# Designing a minibinder for a DUF2958 protein

The target is a DUF2958 domain-containing protein from Campylobacterales.

Target sequence: MELIPKEIKEQIPKLYDTEDQKDPIVFCKLFLDGWTWFITELSIDGDICFGYVVSPFCEGELGYFFLSELNALKNPLKLGIELDEHFTPVPLSKIKKTS

Starting minibinder, 86 residues: QERSENSRSYFGPFYFYDDPEDGRVYKIVAIEIGGKYIVEIKDEYGNEEIYVLKNEDEMLKKRKEIVKDLQELEEEYLKYREEEEQ

All structures here are computed, and every change in binding is a model's prediction rather than a measurement.

## What does Q1L/R3G/S9L do to the starting design?

Predicted affinity falls. Arg3, in the binder's opening loop, rests against the target's Tyr16, Glu19 and Phe50 and forms a salt bridge with its Glu41. Glycine gives all of that up, making it the likeliest cause. Position 1 stays out of contact, and Leu9 keeps serine's backbone hydrogen bond to the target's Tyr64.

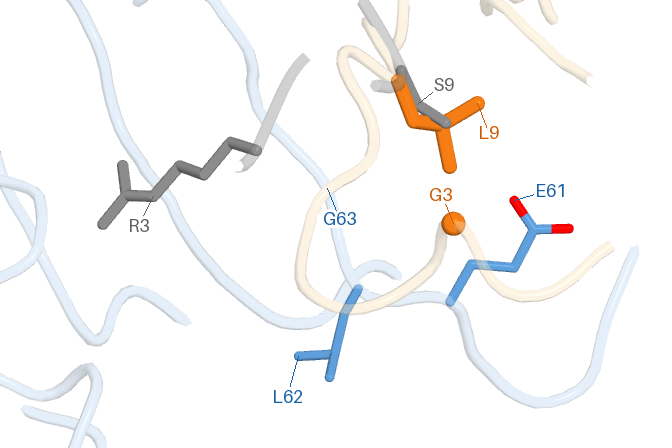
R3G and S9L near the target's Glu61, Leu62 and Gly63, with old side chains gray, new ones orange and target residues blue. Only one of the repeated predictions is pictured each time, with dashes for its possible hydrogen bonds; some don't hold up in repeat predictions, and the text doesn't count them.

## How does F11W/D43E/V67E/E74K fare?

It is expected to be a much weaker binder. The model cannot place it reliably, so its contacts are unknown. Tryptophan may be too bulky for the site that Phe11, on the binder's first strand, occupies over the target's Val53, Glu61, Leu62 and Gly63. V67E could also put an acid against the target's Glu69.

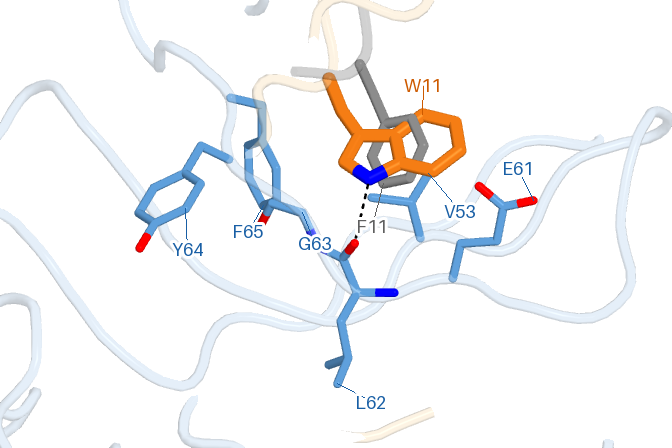
F11W with the target's Val53 and Glu61 through Phe65.

## What about E74Q on its own?

This mutation is predicted to be beneficial. On the binder's helix, Glu74 only grazes the target's Lys74. Glutamine hydrogen-bonds to the backbone of the target's Ala72 and Lys74 and lies against its Leu73 and Lys74. The amide can donate hydrogen bonds where a carboxylate cannot, which plausibly explains the gain. The binder's Leu78 also reaches that lysine, and its Arg3 bonds to the target's Tyr64. E74Q is carried forward.

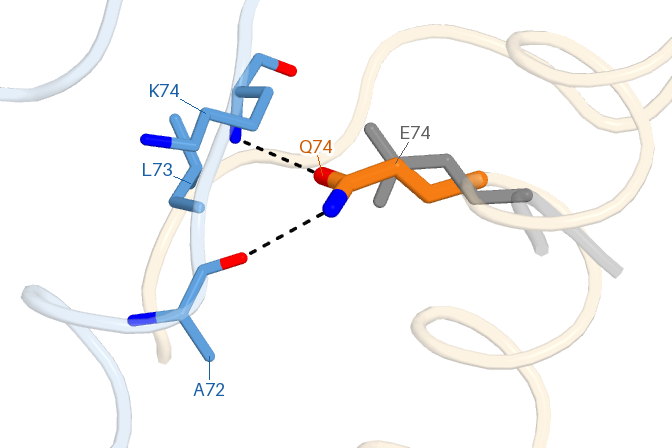
E74Q beside the target's Ala72, Leu73 and Lys74.

## Does E2S make a difference?

The change is predicted to be neutral, and it is not kept. Neither side chain at this loop position holds a steady contact. The hydrogen bond from the binder's Arg3 to the target's Tyr64 disappears, apparently at little cost.

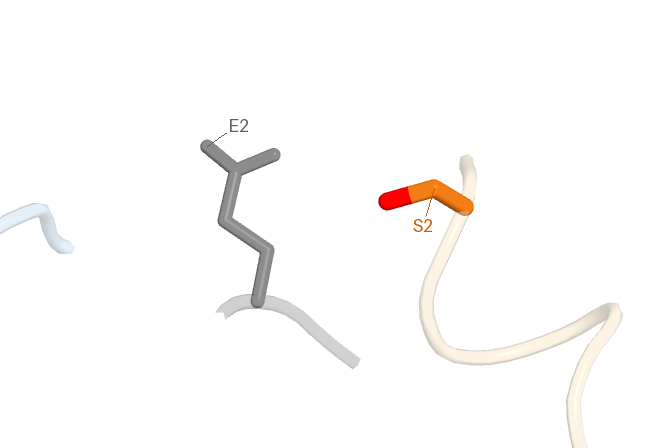
E2S, with no target residue near enough to draw.

## Where does F11M/G12Y/Q74N lead?

The candidate ranks worse than the best design so far. Tyr12, in a binder loop, gains contact with the target's Glu69 and Leu73, but Met11 loses its Leu62. Asn74, one carbon shorter than glutamine, keeps only the bond to the target's Lys74 backbone. Lost reach may matter, though the three effects cannot be separated.

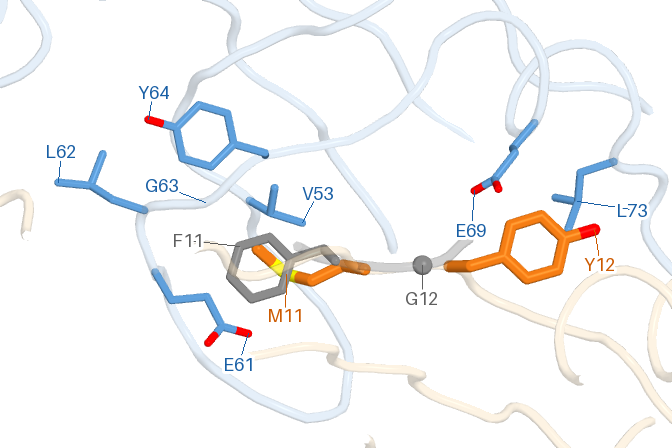
F11M and G12Y among the target's Val53, Glu61 through Tyr64, Glu69 and Leu73.

## What happens with G12P?

Predicted affinity falls sharply. Like glycine, proline only brushes the target's Trp35, so the explanation probably lies in how its rigid backbone reshapes the loop. The binder's Lys27, Lys42 and Gln74 lose their packing on the target's Trp35, Phe57 and Leu73, respectively, and new contacts from its Tyr15 and Leu78 do not compensate.

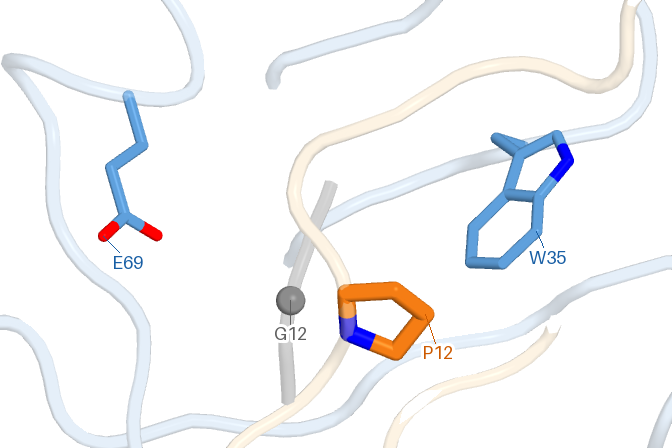
G12P near the target's Trp35 and Glu69.

## How does S7F/Y10I/K27R compare?

This candidate is expected to be a stronger binder. Ile10 leaves tyrosine's place on the target's Tyr64 and Phe66 and settles against its Trp35, Val53, Glu61 and Gly63, largely Phe11's old site. Backbone bonds to the target's Tyr64 now come from the binder's Arg8 and Ile10 instead of Ser9 and Phe11, suggesting that the strand slides by one residue.

The binder's Phe7 adds packing on that tyrosine, and its Arg8 forms a salt bridge with the target's Glu61. Arg27, on the second strand, keeps lysine's contacts. No mutation can claim the credit alone, and all three are carried forward.

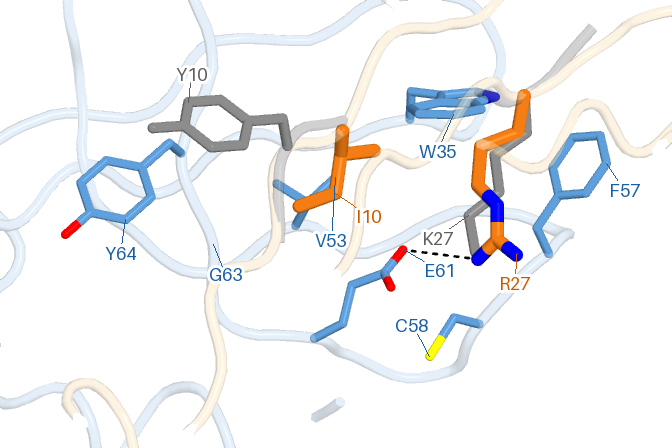
Y10I and K27R with the target's Trp35, Val53, Phe57, Glu61 and Tyr64.

## What is the effect of Y15S?

It is predicted to be harmful. The binder's Tyr15 reaches from a loop to hydrogen-bond with the target's Asp33 and pack against its Lys74, Asn75 and Pro76. Serine has a hydroxyl too, but seems too short to do either job. The binder's first strand also slips toward its earlier pairing.

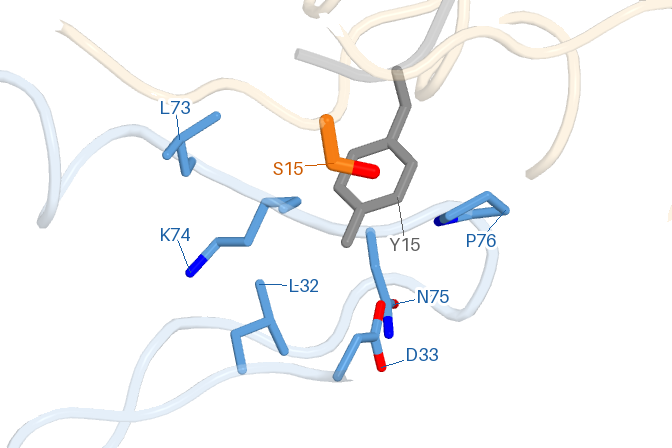
Y15S near the target's Asp33 and Leu73 through Pro76.

## And Y15F/V67T/E82Q?

Predicted affinity drops steeply. Phe15 holds no steady contact, hinting that tyrosine's hydroxyl helps anchor the ring. On the helix, Thr67 still touches the target's Glu69, while Gln82 gives up a salt bridge to its Lys78. The blame may be shared.

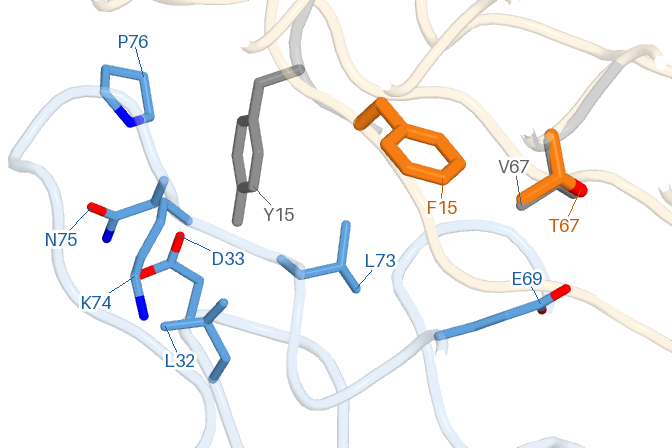
Y15F and V67T with the target's Asp33, Glu69 and Leu73 through Pro76.

## What comes of F7E/Y15I/Q71M?

The combination is predicted to be deleterious, and the binder shifts on the target. Glu7 loses the ring's contact with the target's Tyr64. Ile15 trades tyrosine's partners for the target's Leu32 and Trp35, while Met71, on the helix, gains its Ala72 and Leu73. These nonpolar contacts apparently cannot replace those of the two aromatics.

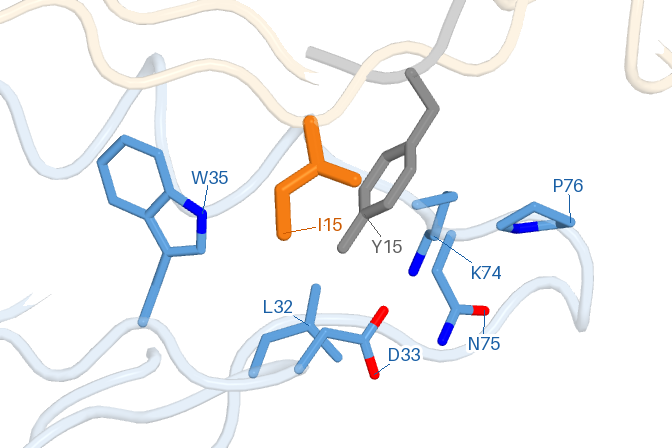
Y15I among the target's Leu32, Asp33, Trp35 and Lys74 through Pro76.

## How does Y17R/R27N/Q74H turn out?

It ranks far worse. Arg17 loses the loop tyrosine's hydrogen bond to the target's Lys74 backbone and its packing on Pro76. Asn27 still touches the target's Trp35 and Phe57 but has no charge to pair with its Glu61. His74 keeps just one of glutamine's two backbone partners. Each mutation removes a polar link, and the costs may add up.

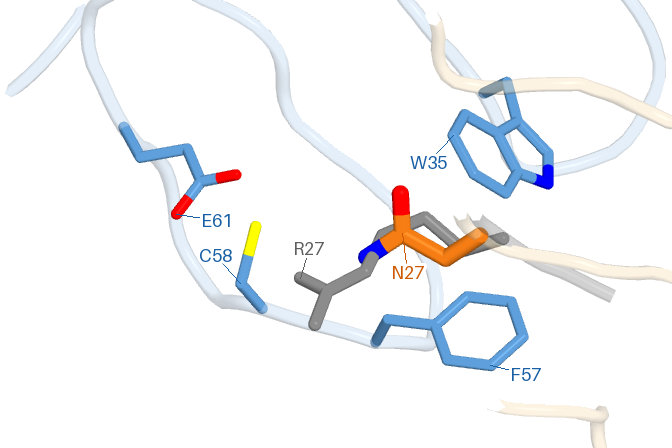
R27N beside the target's Trp35, Phe57, Cys58 and Glu61.

## What does S9A/R27K/L60M/R81L change?

Predicted affinity rises. On the helix, Met60 reaches the target's Phe66, which leucine does not steadily touch, and Leu81 brushes its Pro76. Lys27 preserves arginine's packing and salt bridge, while Ala9 makes lighter contact with the target's Tyr64 than serine. Flexible methionine meeting an aromatic ring is a plausible source of the gain, though it is not tested alone. All four mutations stay.

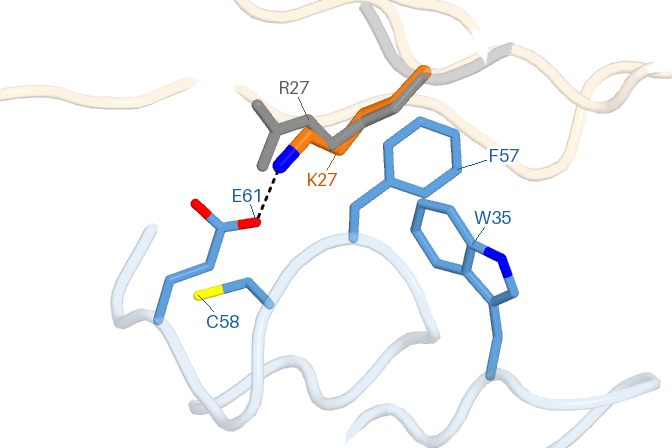
R27K beside the target's Trp35, Phe57, Cys58 and Glu61.

## What follows from V67R?

The result is expected to be a much weaker binder. Arginine keeps valine's contact with the target's Glu69 and adds a salt bridge. However, the binder's Gln74 loses its bond to the target's Ala72 and its packing on Lys74, and the binder's Phe16 leaves the target's Pro76. The long side chain may nudge the helix out of place, costing more than the charge pair earns.

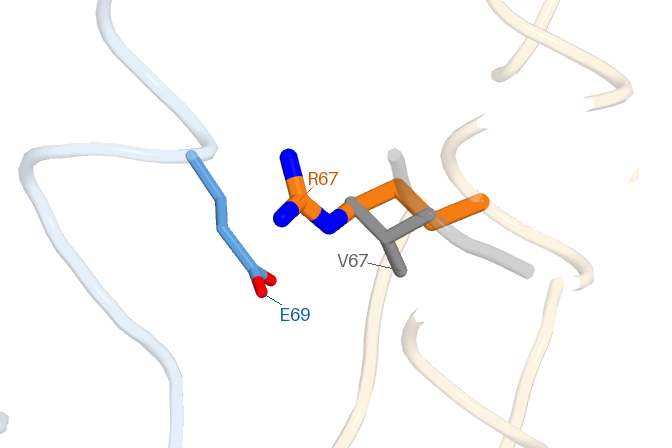
V67R next to the target's Glu69.

## How does F11L/V25I/E32V rank?

It ranks worse. Leu11 keeps phenylalanine's current partners, the target's Glu69 and Leu73. Ile25, in a loop, packs more fully on the target's Phe57, and position 32 stays clear of the interface. These contacts do not explain the decline, although the binder's Phe16, Val67 and Gln74 each lose an interaction.

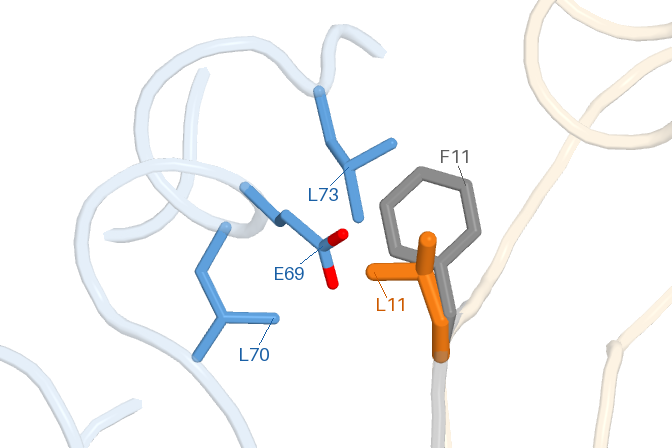
F11L with the target's Glu69, Leu70 and Leu73.

## What about Q1T/R3V/R8F/F11I?

The set is predicted to be strongly deleterious. Thr1 and Val3 make no steady contact, so Arg3's network is gone. Phe8 packs on the target's Tyr64 and Phe66 but forfeits the Glu61 salt bridge and the backbone bond to Tyr64. Ile11 adds the target's Trp37 and Leu70. Losing both arginines probably outweighs the extra packing.

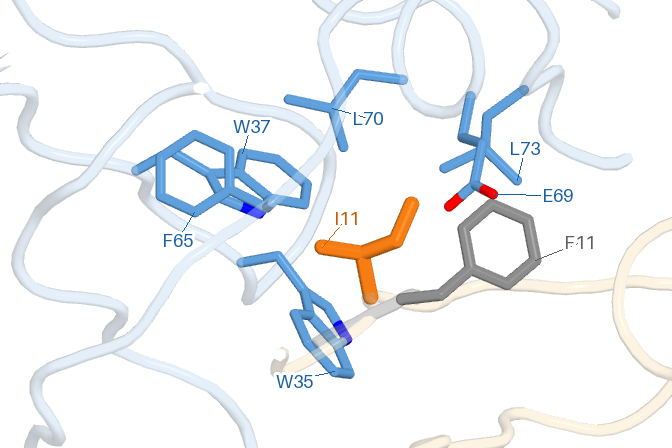
F11I among the target's Trp35, Trp37, Phe65, Glu69, Leu70 and Leu73.

## Where does R3D/V25Q/E44Q land?

Predicted affinity falls. In the binder's loops, Gln25 hydrogen-bonds to the target's Trp35, and both new glutamines lie against its Phe57. Asp3, however, loses every contact arginine makes. A short acid is a poor match for the target's Glu41, making this the likeliest culprit.

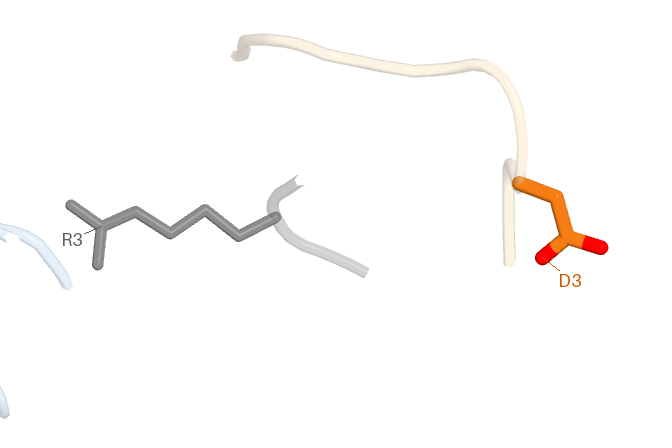
R3D, with no target residue within drawing range.

## The final design

The best design overall carries S7F/S9A/Y10I/L60M/E74Q/R81L, with position 27 back at lysine. It ranks far better than the start, and its predicted interface is confident.

Final sequence: QERSENFRAIFGPFYFYDDPEDGRVYKIVAIEIGGKYIVEIKDEYGNEEIYVLKNEDEMMKKRKEIVKDLQELQEEYLKYLEEEEQ

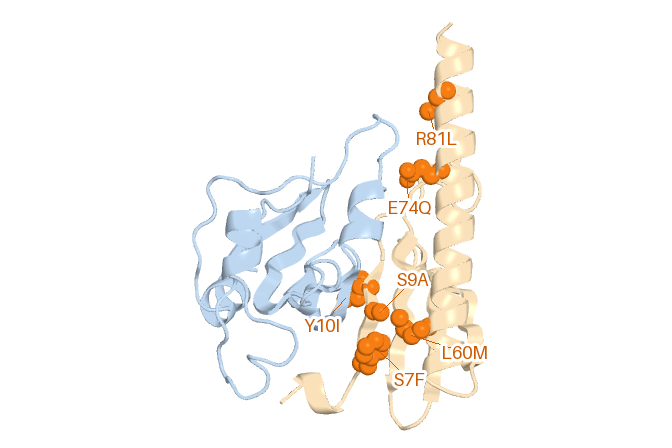
The final complex, with the target pale blue, the binder pale orange and side chains that differ from the start as orange spheres.

## What this target wants from a binder

The predictions favor a strand that pairs with the backbone of the target's Tyr64, with an aromatic at binder position 7 and hydrophobic residues at 10 and 11. They also favor long, positive side chains at binder positions 3, 8, 27 and 63, facing the target's Glu41, Glu61 and Glu69. Much of this rests on contacts and combined mutations.

Single mutations give firmer support to the binder's Gln74, which bonds to the target's backbone, and Tyr15, which bridges the target's Asp33 and Pro76. Compact valine appears to suit binder position 67, and Met60 plausibly helps by covering the target's Phe66.

The predictions argue against proline at 12, arginine at 67, replacing Tyr15 or Arg3, and adding contacts at the expense of those already holding the interface together.